Designing a minibinder against an HMA domain

The target is an HMA domain-containing protein from Pseudomonadota.

Target sequence: MIFFIIGALPNAIAWAQESTTTVIQVDGLSCPFCTYGLEKQLKKVVGVGSVSIDMKEGKATITMQQSVDDSVLRQAVEKAGFTARNISHR

Starting binder: SNSSKSEARREFLRKAAEELRYLRRKLRRLKRGSGKDSREARRELQRQARDFSRAFRRQAADFEDEEDEEFERRVDEFERQIEEIEREIEELQ

None of these binders has been made or tested, so every structure and outcome is a computed prediction.

1. What happens when the binder takes K15R, F56L and Q59F? All three original residues touch target F33, with K15 also reaching target Y36 and Q59 target G37. Predicted binding is much weaker, and the starting design stays. The replacements keep those contacts and F59 adds target A80 and F82, but binder R54 and R58 lose hydrogen bonds to the target backbone. The new ring may displace the second helix, though no mutation is tested alone.

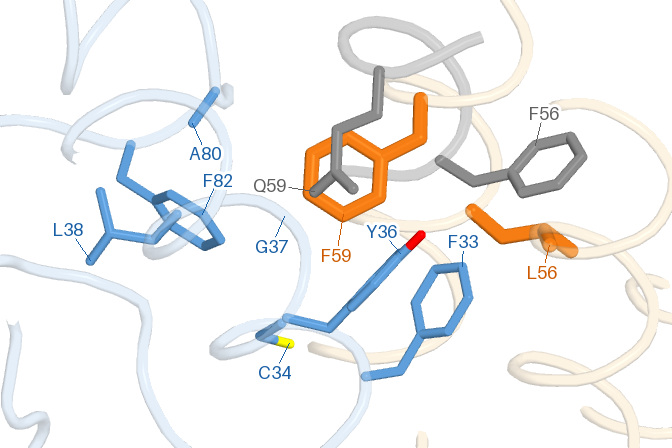
Q59F and F56L near target F33, G37, A80 and F82, with old side chains gray, new ones orange and target residues blue. In every panel, a dashed line is a polar contact in that particular model; the text counts only contacts that most of the models share.

2. How does the binder fare with A8D, E11M and F63Y? E11 rests on target Y36, which A8 only grazes, and F63 brushes target K40. Predicted affinity is essentially unchanged, so the mutations are dropped. D8 forms a salt bridge with K40, while M11 and Y63 repeat the old contacts. An exposed charge pair may gain little over its interactions with water.

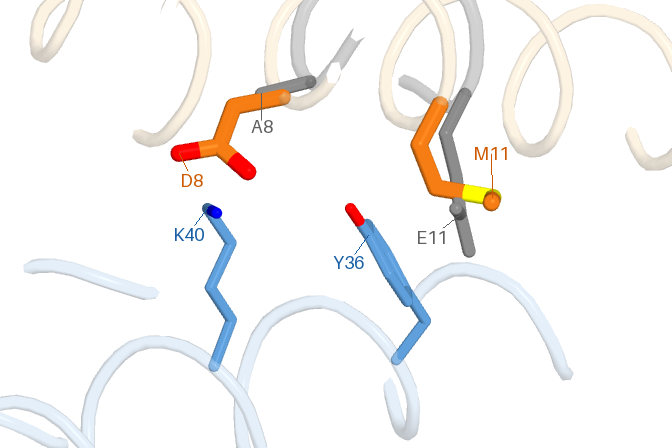
E11M and A8D beside target Y36 and K40.

3. What do E7R, A8E and Y22L do together? Binder E7 and Y22 have no lasting contact with the target, and A8 only skims its Y36. The modelled interface improves, making this the best design so far. L22 settles against target P32, E8 lies at the edge of target K40 and K44, and R7 stays unengaged, while binder Q48 loses a hydrogen bond to target S30. Leucine against the nonpolar proline ring is a plausible source of the gain, but the credit cannot be separated.

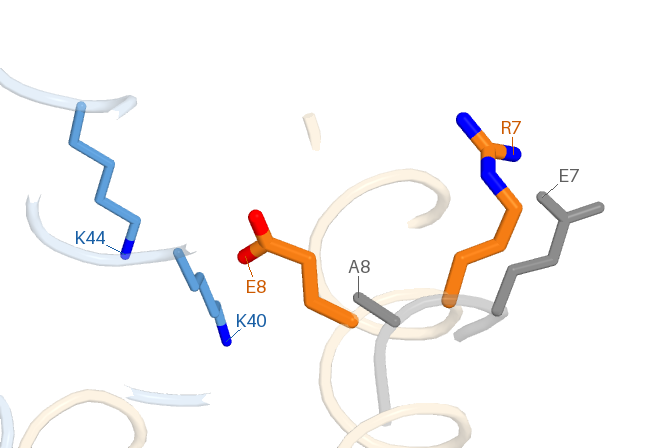
A8E and E7R with target K40 and K44.

4. Does F12V alone matter, given that binder F12 lies against target F33? Predicted binding is stronger, and the mutation is kept. V12 touches target Y36, binder E8 gains a salt bridge to target K40, and binder A55 and R58 meet target C34 and A80, respectively. Binder Q59 loses a hydrogen bond to the A80 backbone. The smaller hydrophobic side chain probably lets both helices sit more snugly.

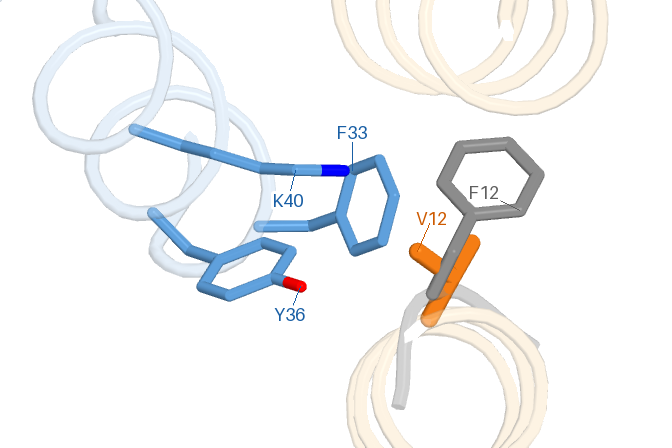
F12V among target F33, Y36 and K40.

5. What follows from E19T, Q48F and R58A? Binder E19 touches target C31 and F33 and hydrogen bonds to the F33 backbone, Q48 touches target S30, and R58 target A80. Predicted affinity is higher, and all three are carried forward. T19 and A58 preserve the old contacts with shorter side chains. F48 covers target C31 and P32, its backbone and that of binder R47 hydrogen bond to S30, and binder F52 reaches C31. Burying this patch under an aromatic ring may explain the gain, though the other mutations could contribute.

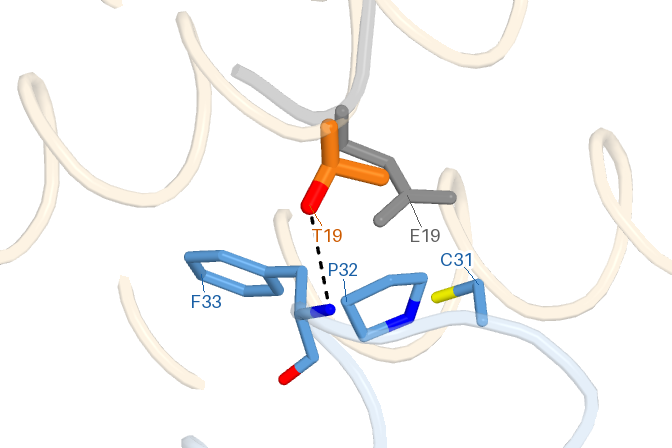
E19T beside target C31, P32 and F33.

6. What is the effect of E8V, A16I and F63W? Binder E8 now forms salt bridges with target K40 and K44, A16 sits against target F33, and F63 grazes K40. The modelled interface deteriorates sharply, and the candidate is set aside. V8 cannot pair with the lysines, and W63 remains peripheral. I16 touches F33, but binder V12 and F56 no longer do. Lost charge pairing and crowding around F33 are both likely costs.

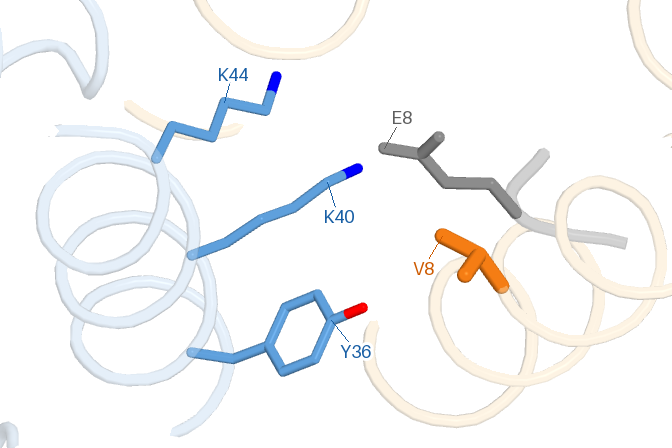
E8V near target Y36, K40 and K44.

7. How about E11Q, T19N and R47I? Binder E11 touches target Y36, T19 holds target C31 and F33, and the R47 backbone bonds to target S30. Predicted binding is about the same, so the best design so far stands. Each replacement repeats its predecessor's contacts, including the hydrogen bond to the F33 backbone, although binder F48 loses its bond to S30 and F52 leaves C31. Asparagine, small and polar, seems able to stand in for threonine.

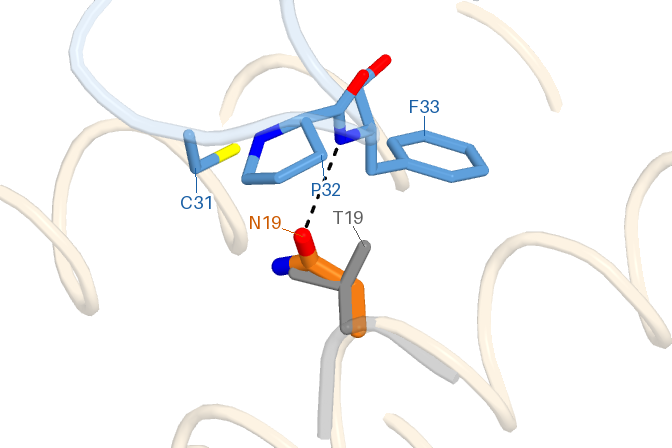
T19N with target C31, P32 and F33.

8. Where do R54Y, F56K and A58M lead? Binder R54 skims target G81, F56 lies against target F33, and A58 against target A80. Predicted affinity is far lower, and none is kept. The binder cannot be placed reliably on the target, so no contacts explain the result. One possibility is that a charged lysine is poorly suited to the hydrophobic pocket around F33.

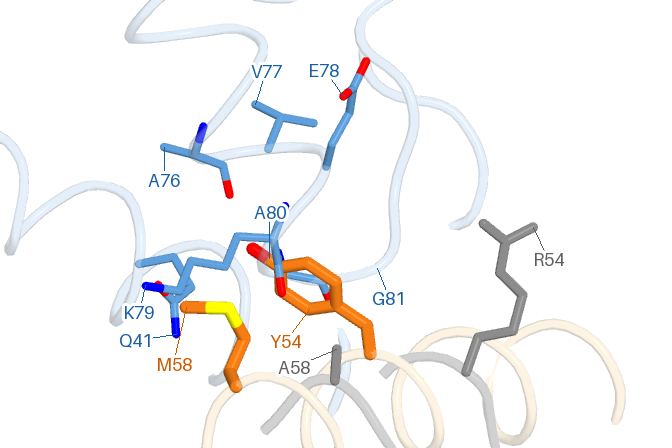
R54Y and A58M, laid onto the earlier design's pose, near target E78, K79, A80 and G81.

9. What comes of V12F, T19H and F48Q? Binder V12 touches target F33 and Y36, T19 bonds to the F33 backbone, and F48 covers target C31 and P32. This candidate has much weaker predicted binding and is discarded. H19 lacks the hydrogen bond, Q48 touches only target S30, and F12 only F33. Binder L22 also leaves P32, and E8 loses its salt bridge to target K44. Extra bulk on the first helix and the missing ring at position 48 may both loosen the fit.

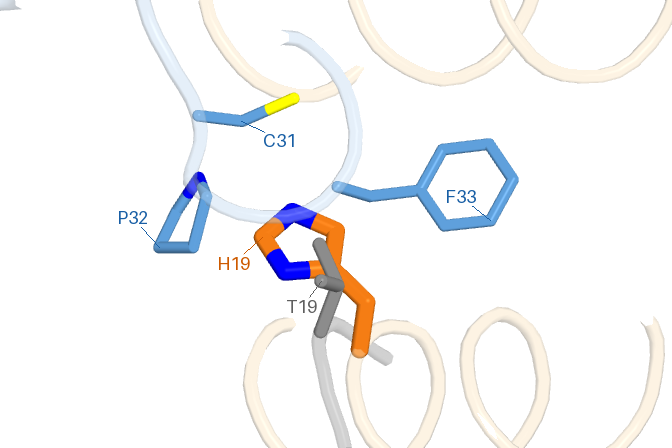
T19H next to target C31, P32 and F33.

10. Does R47Q change anything on its own, where binder R47 hydrogen bonds through its backbone to target S30? The modelled interface holds steady, and R47 is retained. Q47 makes the same bond, which suggests that the side chain matters little here.

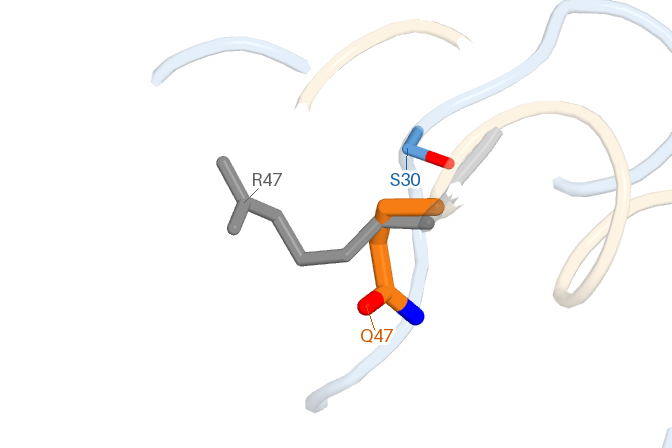
R47Q beside target S30.

11. How does the design respond to E11I, R47S and A58Y? The old residues contact target Y36, S30 and A80, respectively. Predicted affinity stays roughly level, and the mutations are not adopted. I11 keeps Y36, Y58 spans target A80 and G81, and S47 only grazes S30. Binder D51 gains a bond to the S30 backbone, while other contacts go, including the bridge from binder E8 to target K44. These positions appear tolerant, or gains and losses may cancel.

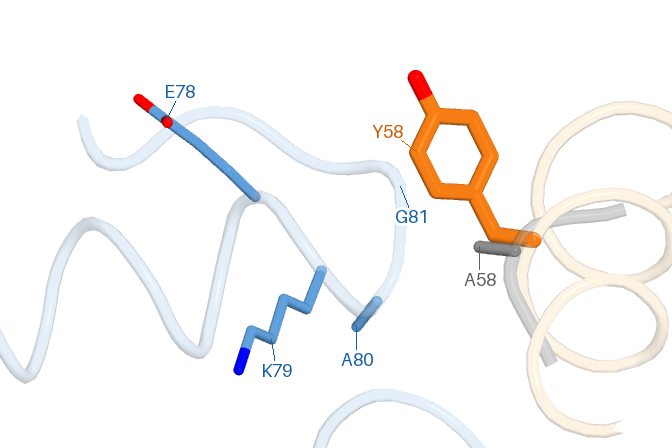
A58Y near target E78, K79, A80 and G81.

12. What do V12A, T19I and A55R bring? All three original residues border target F33; V12 also touches target Y36, T19 target C31, and A55 target C34 and F82. Predicted binding is far weaker, leaving the best design so far in place. No dependable model of the complex emerges, so the cause is uncertain. Arginine may be too large for the space alanine fills, and isoleucine has no side-chain group for hydrogen bonding.

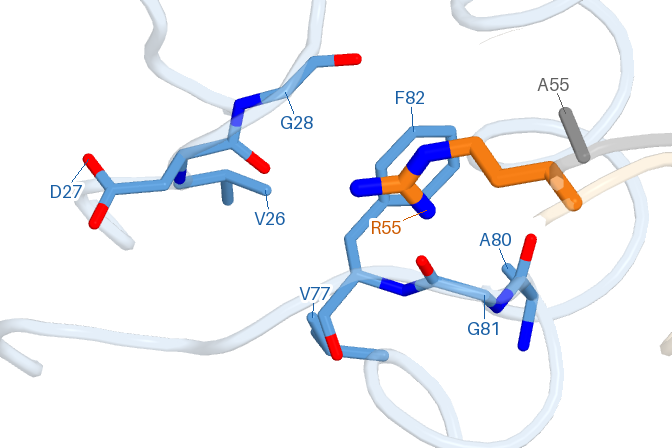
A55R, laid onto the earlier design's pose, near target G28, A80, G81 and F82.

13. What if the binder carries A16L, F48L and F56Y? A16 and F56 both contact target F33, while F48 lies over target C31 and P32. The modelled interface deteriorates greatly, and the candidate is dropped. L16 touches F33, but Y56 hardly does and binder V12 loses it. L48 meets target S30 and C31 without reaching P32. As with A16I, a larger residue at position 16 may push F33 away from its other partners.

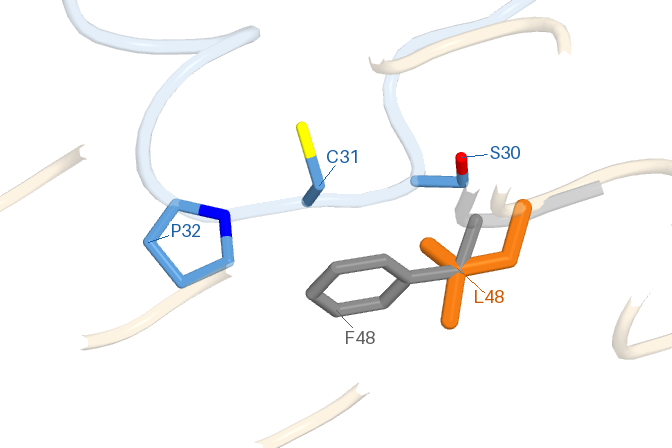
F48L with target S30, C31 and P32.

14. How does A16L fare alongside F48Q and R54E? Binder A16 touches target F33, F48 covers target C31 and P32, and R54 brushes target G81. Much lower predicted affinity rules this candidate out. L16 keeps F33, Q48 touches only target S30, and E54 has no stable partner. Binder E18 and T19 pick up P32, but V12 again loses F33 and E8 its bridge to target K44. The shared losses hint at crowding by L16, probably compounded by removing the F48 ring.

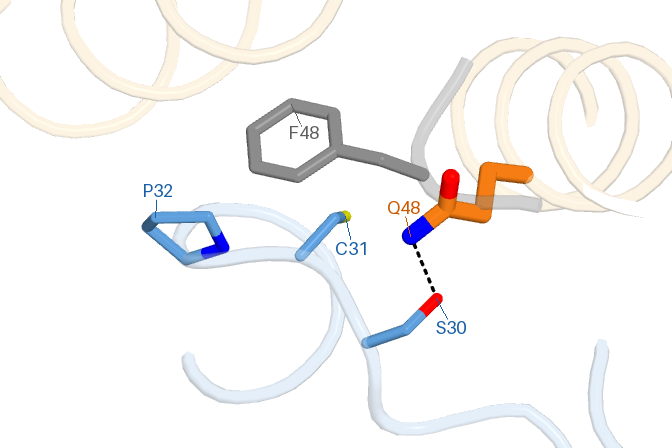
F48Q beside target S30, C31 and P32.

15. What results from F48L, D51S and F52M? Binder F48 covers target C31 and P32, D51 touches target G28 and bonds to S30, and F52 spans target C31 and F33. Predicted binding is much weaker, so nothing is carried forward. L48 and M52 retain only C31, S51 bonds to the G28 backbone while touching S30, and binder R47 loses its bond to S30. The flat rings probably cover this surface better than their aliphatic replacements, although D51S may share the blame.

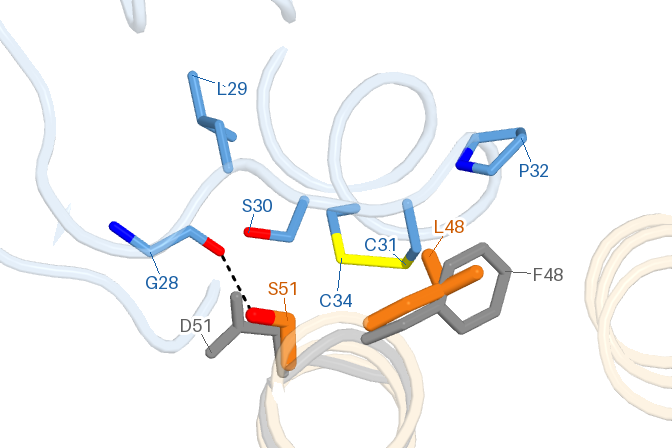
D51S and F48L near target G28, S30, C31 and P32.

16. What happens with V12A, F48Q and A58R? Binder V12 touches target F33 and Y36, F48 target C31 and P32, and A58 target A80. The modelled interface deteriorates severely, and the mutations are rejected. A12 scarcely reaches its partners, while Q48 and R58 hydrogen bond to the backbones of target S30 and E78, respectively. Those polar contacts apparently cannot make up for the lost hydrophobic packing.

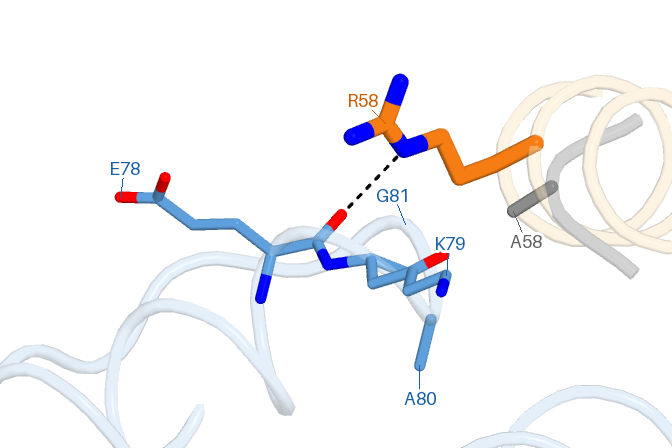
A58R with target E78, K79, A80 and G81.

The best design overall is candidate 5, which carries E7R, A8E, F12V, E19T, Y22L, Q48F and R58A. Its interface is modelled with confidence, and its predicted binding is much stronger than that of the starting binder.

Final binder: SNSSKSRERREVLRKAAETLRLLRRKLRRLKRGSGKDSREARRELQRFARDFSRAFRAQAADFEDEEDEEFERRVDEFERQIEEIEREIEELQ

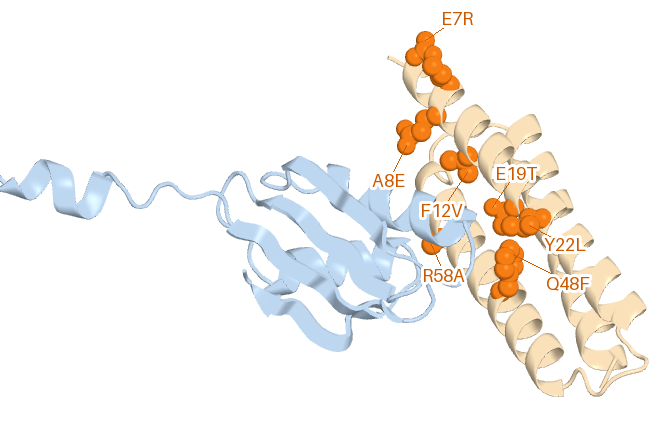
The final complex, with the target pale blue, the binder pale orange and side chains that differ from the start as orange spheres.

The predictions favor a binder that encloses target F33 between two helices, with small residues at A16 and A55, a medium hydrophobic one at V12, and aromatic rings at F52 and F56. Next to this pocket, binder F48 covers target C31 and P32, L22 adds to the cover on P32, and a small polar residue at position 19, threonine or asparagine, bonds to the F33 backbone. At the rim, acidic binder E8 and D62 pair with target K40 and K44, and binder D51 bonds to target S30. Binder positions 11 and 47 accept varied side chains, and 58 accommodates alanine or tyrosine.

The predictions disfavor enlarging binder positions 16 or 55, replacing the phenylalanines at 48, 52 or 56, moving position 12 to phenylalanine or alanine, and giving up the charge at 8 or the hydrogen bond at 19. Apart from the preference for valine over phenylalanine at 12, these cautions are inferred from mutations made in combination.